Fitting a minibinder to the strand edge of a DUF4189 protein

An exposed beta strand offers backbone groups that need hydrogen-bond partners, but backbone looks much the same everywhere. To recognize one particular edge, a binder must also suit the greasy, polar and charged side chains around it. That is the problem posed by this site on a DUF4189 domain-containing protein from Hyphomicrobiales. Every structure here is predicted, and every verdict on binding is computed from those structures rather than measured.

The target sequence is: MGKAMARFGLKRFLFVLGFMVALGSASAQAQGQFGALSLSPEGAWGYSASFATIDIAQDRAVEECRKYGKGCQIVRVFQNVCVAVARNEDSKNVIVNWVSGYNAAERTRRALANCRNDGGTDCRILKEFCTGDAR

The starting minibinder, 71 residues long, is: ENSFEFSPDGGVDVRYSLGDRVYEVLFLVKNRESAEELLRELREVIEEFRGSERASEEISRRFTEIYRRFR

Folding the sequences together gives this model.
């Protein structure tokens, strides 16, 4: 999220139409269930969330990570899973943890705890995301 | 070397290779019985398509079809 105002242009358009059920179902089925997380040794990261194939999900996550660092590698692919990612603030000793499953608050709590347990200081959440239609 | 594990977070984690690429994919399941059944079906797909030129795309499609029944 490089641009702080990227969200101000999005609208929750409320088109209350009698036929929206059919279109909504088709849109949901067009999205893939795979996403991925990529990390670099220096703490760059990227993710992807809604792709039909594992390879495309991986390539997209790496592509995003490479915008910010070198040596990006895939950490994991996820199918219909929610993830919280935490890291410390030290660029010379990067510690990154991720947690999947649970509810959102518990994912966040566990990711931060794991980061601290691995020796991280000033751990914070980098990103929370879900793949497919996971909640 | 393929491996299949039940994740402590209530998921199934499958690791497999196609050519020189290694894949590791996590699925969320409701309980251990579902995890064991899902693992069995995922393993069959991986074994069926080992060595196939376009296996990654077909495996993705099969994983999606299979997992739909375990959500």
């Amino acid at each position: 999220m490089g641009k702080a105002m990227a969200r101000f242009g999005l609208k929750r358009f409320l088109f209350v139409l009698g036929f929206m059920v059919a279109l909504g179902s088709a849109s949901a089925q067009a999205q893939g269930q795979f996403g991925a997380l990529s990390l670099s040794p220096e703490g760059a990261w990227g993710y992807s969330a809604s792709f039909a194939t594992i390879d495309i999900a991986q390539d997209r996550a790496v592509e995003e990570c490479r915008k910010y660092g070198k040596g990006c590698q895939i950490v994991r692919v996820f199918q219909n899973v929610c993830v919280a990612v935490a890291r410390n603030e030290d660029s010379k000793n990067v510690i990154v943890n991720w947690v999947s499953g649970y509810n959102a608050a518990e994912r966040t709590r566990r990711a931060l705890a794991n980061c601290r347990n691995d020796g991280g200081t000033d751990c914070r959440i980098l990103k929370e995301f879900c793949t497919g239609d996971a909640r | 070397e393929n491996s299949f594990e039940f994740s402590p977070d209530g998921g199934v984690d499958v690791r497999y290779s196609l050519g020189d690429r290694v894949y590791e994919v996590l699925f969320l399941v409701k309980n251990r019985e579902s995890a064991e059944e899902l693992l069995r079906e995922l393993r069959e797909v991986i074994e069926e398509f080992r060595g196939s030129e376009r296996a990654s795309e077909e495996i993705s499609r099969r994983f999606t079809e299979i997992y739909r029944r375990f959500r």

The binder's third strand pairs with the target's backbone at Val77 and Gln79. Its second helix lies across the target's Phe34, Thr53 and Ile54, and salt bridges reach the target's Asp55, Arg76 and Asp133. Each step makes replacements in the binder and is judged against the current lead, the best design up to that point.

Step 1 changes tyrosine 23 to methionine and leucine 28 to alanine, both on the third strand. Tyr23 packs against the target's Ile54, Asp55 and Gln58 and hydrogen-bonds to Asp55, while Leu28 only grazes the target around Val81. The pair is predicted to fall far short of the current lead. Met23 still reaches Ile54 and Gln58 but loses Asp55, having no hydroxyl to offer it. That is a plausible cause, though the smaller Ala28 may contribute.

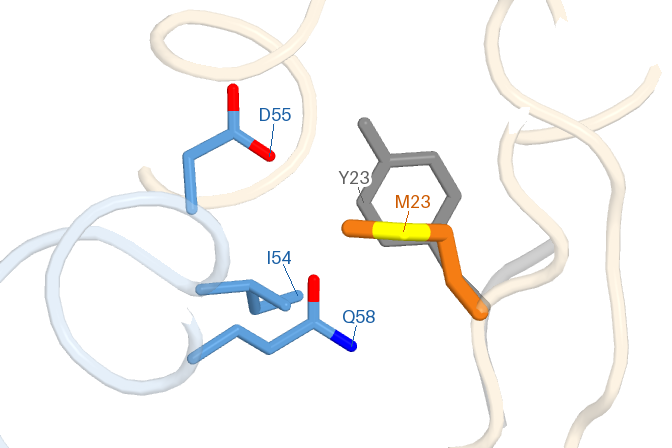
Tyrosine 23 to methionine beside the target's Ile54, Asp55 and Gln58, with the old side chain gray, the new one orange and target residues blue. These views use one predicted model apiece and draw its polar contacts as dashes; the description keeps to bonds found in a majority of the models.

Step 2 changes arginine 68 to glutamate on the second helix, where the arginine has no lasting contact with the target. The binder is now expected to hold on more tightly, and this becomes the current lead. Glu68 hydrogen-bonds to the target's Gln33, and the binder's Leu28 settles against target Gly101. A carboxylate is a good acceptor for a glutamine amide, which probably explains some of the gain.

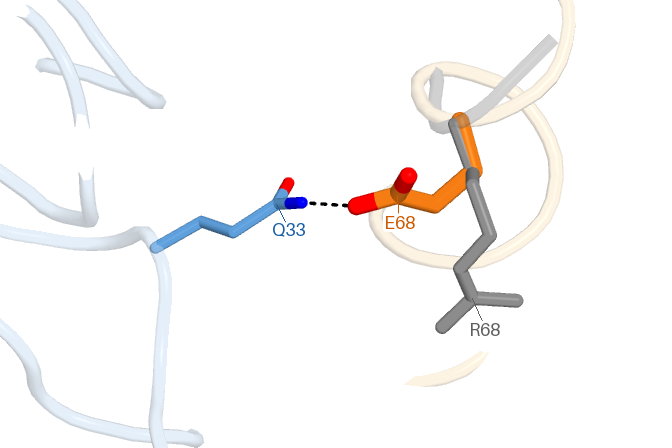
Arginine 68 to glutamate beside the target's Gln33.

Step 3 changes aspartate 9 to isoleucine and valine 25 to serine. Asp9, in a loop, rests on the target's Tyr102, and Val25, on the pairing strand, packs against its Ile54 and Val77. This is probably a weaker binder than the lead. Ile9 keeps Tyr102, but Ser25 leaves the hydrophobic pair to hydrogen-bond with target Gln79. The binder shifts, and its Asp13, Arg21 and Tyr23 lose their polar links to Arg76 and Asp55. Serine may be too small and polar to hold the strand in place.

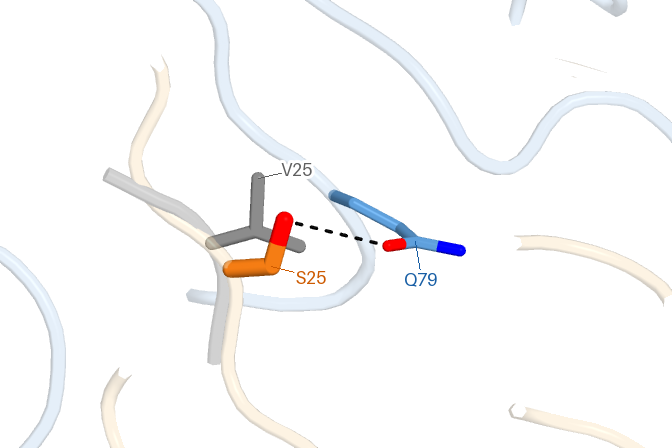
Valine 25 to serine near the target's Gln79, with the old binder overlaid on the new pose.

Step 4 changes tyrosine 23 to valine, serine 56 to tyrosine, serine 60 to phenylalanine and phenylalanine 63 to asparagine. Tyr23 and Ser56 hydrogen-bond to the target's Asp55. Ser60 fits against its Phe34 and Thr53 and bonds to the Ile54 backbone, while Phe63 covers Phe34 and Ile54 and makes a backbone hydrogen bond to Gln79. Predicted affinity falls steeply, and no reliable pose emerges. Large rings in place of two serines could crowd the helix off the target, but the four effects cannot be separated.

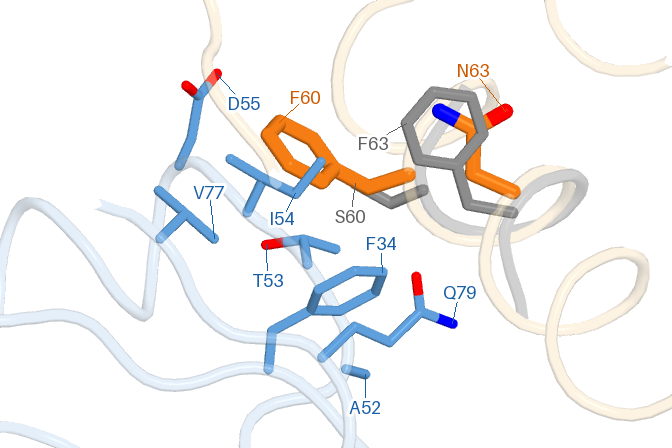
Serine 60 to phenylalanine and phenylalanine 63 to asparagine, overlaid on the lead's pose near the target's Phe34, Thr53, Ile54 and Gln79.

Step 5 changes tyrosine 23 to arginine and phenylalanine 27 to glutamine. Tyr23 sits on the target's helix at Ile54, Asp55 and Gln58, and Phe27 leans on its Gln79. Modelled with the target, the variant appears to be a far weaker binder, with no trustworthy placement. Arginine could in principle pair with Asp55, but losing two aromatic rings from the strand may outweigh any such attraction.

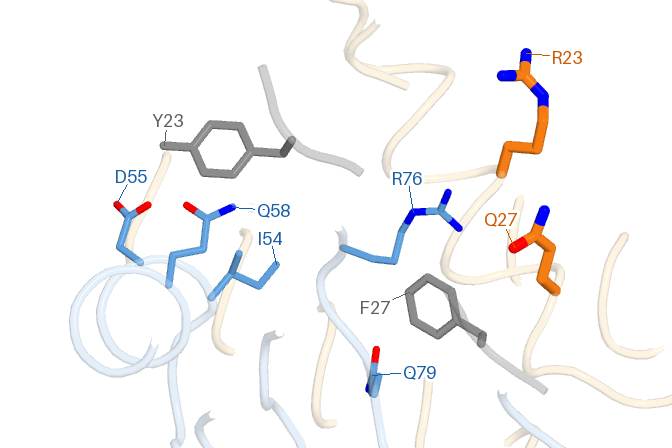
Tyrosine 23 to arginine and phenylalanine 27 to glutamine, overlaid on the lead's pose near the target's Ile54, Asp55, Gln58 and Gln79.

Step 6 changes aspartate 13 to threonine, leucine 28 to alanine, serine 60 to glutamine and tyrosine 67 to glutamate. On the target, Asp13 pairs with Arg76, Leu28 touches Val81 and Gly101, Ser60 nestles by Phe34, Thr53 and Ile54, and Tyr67 lies on Gln79 and Asn80. The set is computed to underperform the lead badly, and its pose is uncertain. Crowding at position 60 is again possible, as is the loss of packing at 28 and 67.

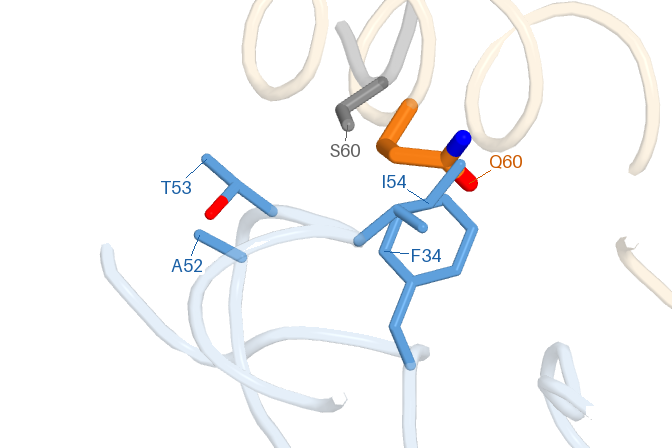
Serine 60 to glutamine, overlaid on the lead's pose near the target's Phe34, Thr53 and Ile54.

Step 7 changes aspartate 13 to tyrosine, arginine 21 to histidine, tyrosine 67 to leucine and arginine 71 to tyrosine. The three charged residues form salt bridges with the target's Arg76, Asp55 and Asp133 respectively, and Tyr67 packs on its Gln79 and Asn80. The predicted grip is much looser, and the model finds no dependable arrangement. Giving up three charge pairs and a ring at once may be too much, though it says little about any one of them.

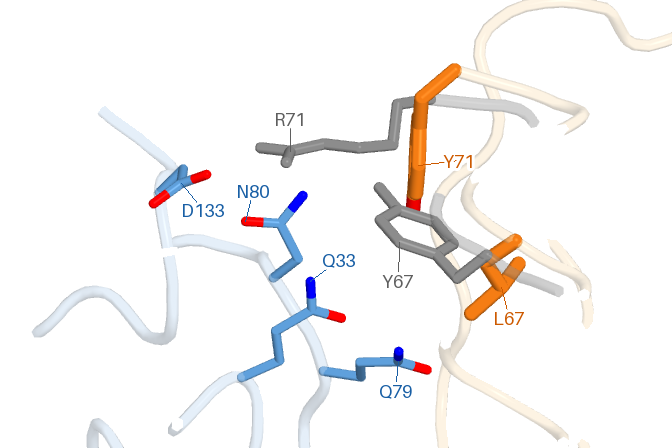
Tyrosine 67 to leucine and arginine 71 to tyrosine near the target's Gln79, Asn80 and Asp133.

Step 8 changes leucine 26 to tyrosine and leucine 28 to glutamate. Leu26 pairs through its backbone with the target's Val77 and Gln79 and packs on Arg76 and Phe78, while Leu28 touches Val81 and Gly101. The result is probably a stronger binder, and it takes over as the lead. Tyr26 keeps the old contacts, extends to the target's Val81, Trp98 and Ser100, and hydrogen-bonds to Ser100. Glu28 stays on Val81 and bonds to the Gly101 backbone. Wider coverage of the sheet and new polar links likely help, with the credit shared.

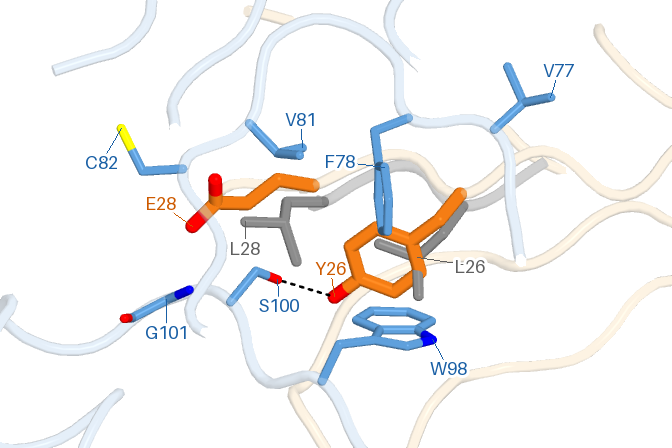
Leucine 26 to tyrosine and leucine 28 to glutamate among the target's Phe78, Val81, Trp98, Ser100 and Gly101.

Step 9 changes serine 56 to phenylalanine and threonine 64 to arginine, both on the second helix. Ser56 hydrogen-bonds to the target's Asp55, and Thr64 packs on its Gln33. Computed affinity drops sharply, leaving no credible pose. As in step 4, small polar residues give way to bulky ones, which suggests that this helix face has little room to spare.

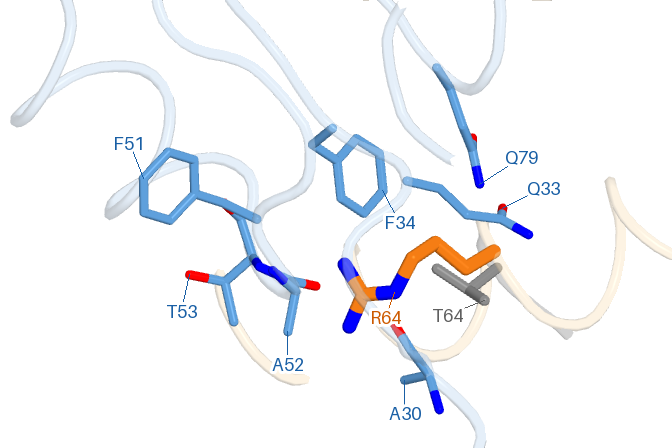
Threonine 64 to arginine, overlaid on the lead's pose near the target's Gln33 and Phe34.

Step 10 changes aspartate 13 to serine, tyrosine 16 to phenylalanine, glutamate 24 to aspartate and glutamate 48 to alanine. Asp13 and Glu24 both form salt bridges with the target's Arg76, and Glu24 also pairs with the Val77 backbone. Tyr16 just brushes target Ile54, and Glu48 has no regular contact. In the model this variant looks the stronger binder, so all four replacements go forward. Asp24 keeps the bridge and the pairing, Ser13 hardly meets Arg76, and Phe16 and Ala48 make no steady contact. The binder's Arg21 gains a bridge to target Asp59 and Val25 packs on Ile54, although Tyr26 loses Trp98 and its hydrogen bond to Ser100. One carboxylate seems enough for Arg76, but the source of the gain is unclear.

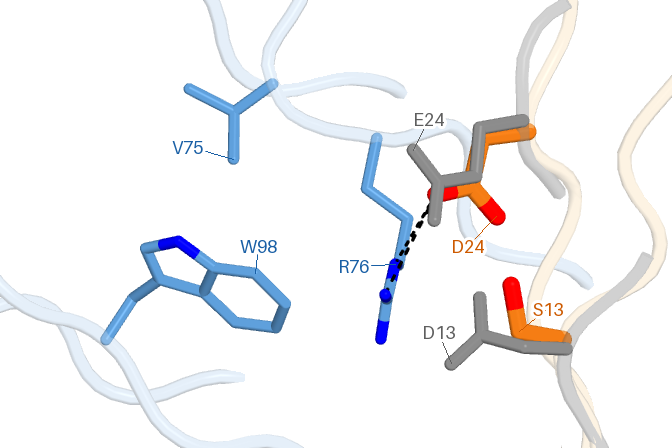
Glutamate 24 to aspartate and aspartate 13 to serine near the target's Arg76.

Step 11 changes aspartate 9 to methionine. In the lead, Asp9 packs on the target's Tyr102 and shares a backbone hydrogen bond with it. The replacement is predicted to underperform the lead. Met9 keeps the packing but not the bond. Aspartate often stabilizes tight turns, so it may shape this loop in a way that methionine, or the isoleucine of step 3, does not.

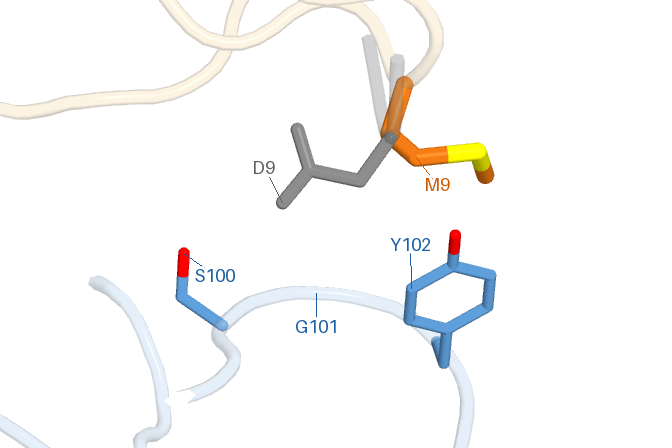
Aspartate 9 to methionine near the target's Ser100, Gly101 and Tyr102.

Step 12 changes aspartate 24 to glutamate, serine 60 to lysine, phenylalanine 63 to leucine and glutamate 68 to aspartate. On the target, Asp24 holds Arg76 and Val77, Ser60 sits against Phe34, Thr53 and Ile54, and Phe63 and Glu68 hydrogen-bond to Gln79 and Gln33. The binder is expected to hold on far more loosely, and it cannot be placed with confidence. Earlier leads accommodate Glu24, so suspicion falls on the helix, especially the long lysine in serine's snug spot.

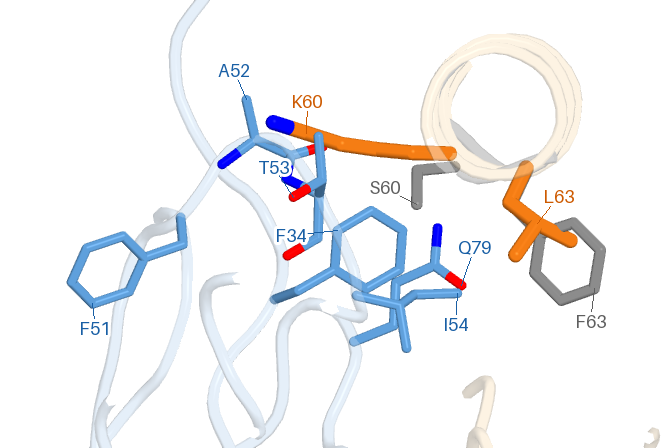
Serine 60 to lysine and phenylalanine 63 to leucine, overlaid on the lead's pose near the target's Phe34, Thr53, Ile54 and Gln79.

Step 13 changes arginine 50 to glutamate in the first helix and alanine 55 to proline in the second. Neither residue keeps contact with the target. This binder is probably weaker than the lead. The new side chains also stay clear, and the binder's Tyr67 picks up packing on target Gln33, so contacts do not explain the loss. Proline may disturb the second helix.

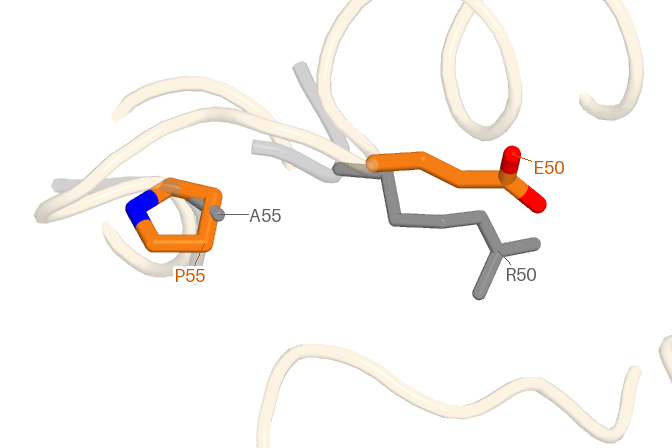
Arginine 50 to glutamate and alanine 55 to proline, with no target residue near enough to be drawn.

Step 14 changes arginine 71 to tyrosine at the binder's tail, where the arginine forms a salt bridge with the target's Asp133. Predicted affinity stays about where it was, and the lead keeps its arginine. Tyr71 finds no lasting partner. A bridge between two chain ends, probably mobile and wet, appears to add little.

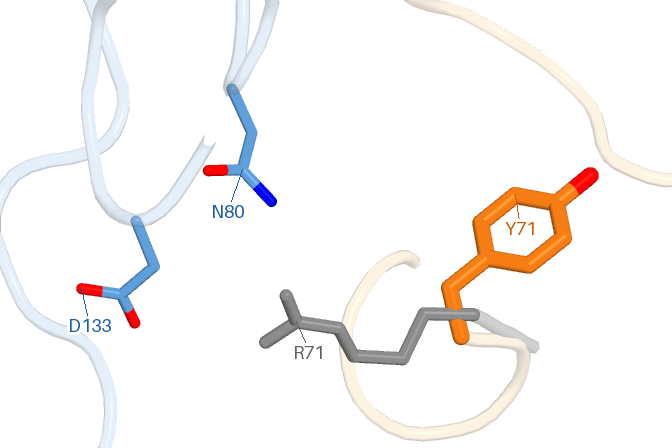
Arginine 71 to tyrosine near the target's Asn80 and Asp133.

Step 15 changes arginine 21 to leucine and valine 25 to isoleucine. Arg21 bridges the target's Asp55 and Asp59, and Val25 packs on its Ile54 and Val77. The modelled variant seems a much weaker binder. Leu21 touches target Ile74 instead, Ile25 moves to Gln79, and the binder's Asp9 and Tyr26 lose their packing on Tyr102 and Ser100. Losing two salt bridges is a likely cost, and isoleucine, like serine before it, may fit poorly where valine sits.

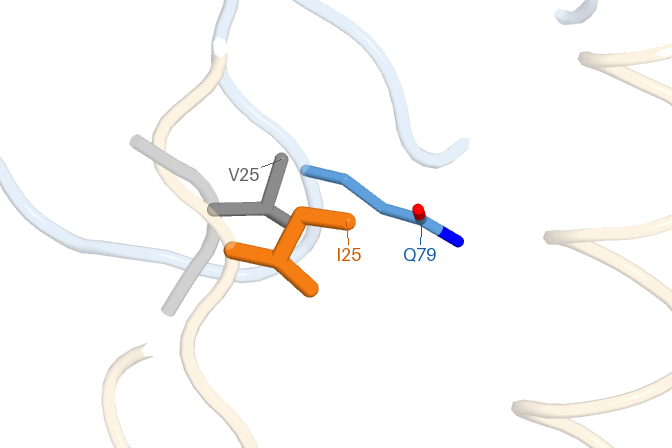
Valine 25 to isoleucine near the target's Gln79, with the old binder overlaid on the new pose.

Step 16 changes arginine 21 to glutamate, phenylalanine 63 to glutamate, tyrosine 67 to phenylalanine and glutamate 68 to arginine. Arg21 pairs with the target's two aspartates, Phe63 bonds to its Gln79, Tyr67 packs on Gln79 and Asn80 and hydrogen-bonds to Asn80, and Glu68 bonds to Gln33. The set is computed to trail the lead by a wide margin, with no convincing pose. Glu21 would put like charges together, Phe67 lacks the hydroxyl, and Arg68 undoes step 2, so several causes are plausible.

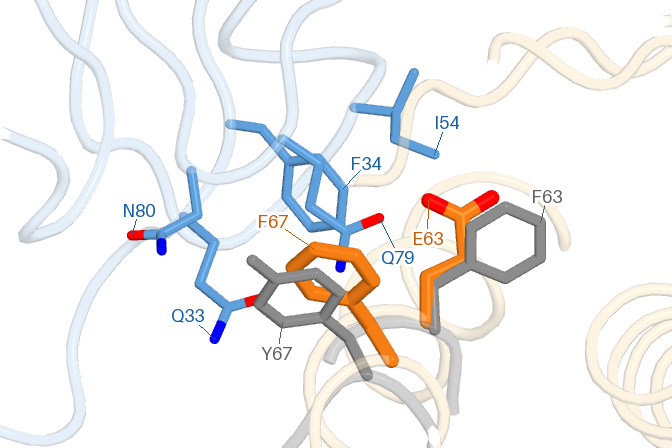
Tyrosine 67 to phenylalanine and phenylalanine 63 to glutamate, overlaid on the lead's pose near the target's Phe34, Ile54, Gln79 and Asn80.

The best design overall is the lead from step 10, which also carries the replacements of steps 2 and 8. It has a confidently modelled interface and is predicted to bind far better than the starting design.

Its sequence is: ENSFEFSPDGGVSVRFSLGDRVYDVYFEVKNRESAEELLRELREVIEAFRGSERASEEISRRFTEIYERFR

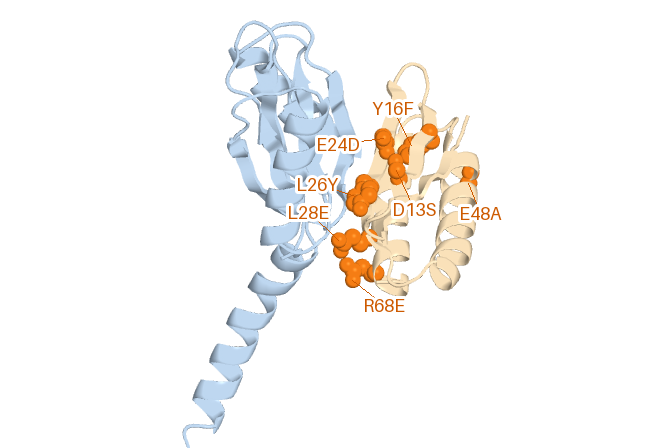
The whole final complex, with the target pale blue, the binder pale orange and the side chains that differ from the start as orange spheres.

The predictions favor a binder strand paired with the target's Val77 and Gln79 through positions 24 and 26. Along it they favor arginine at 21 for the target's Asp55 and Asp59, tyrosine at 23 for Ile54 and Asp55, a carboxylate at 24 for Arg76, and valine at 25 for Ile54 and Val77. Phe27 covers Gln79, while Tyr26 and Glu28 together extend the contact toward Val81 and Ser100. In the loop, aspartate at 9 is preferred beside the target's Tyr102.

On the binder's second helix, the models favor small polar residues at 56, 60 and 64, aromatic rings at 63 and 67, and glutamate at 68 for the target's Gln33. Of all these preferences, only those at 9 and 68 rest on single replacements, so the others are less certain. The salt bridges from positions 13 and 71 look dispensable. The predictions argue against bulk on the close-fitting helix face, proline within that helix, loss of the positive charge at 21, and stripping the aromatic rings from the pairing strand.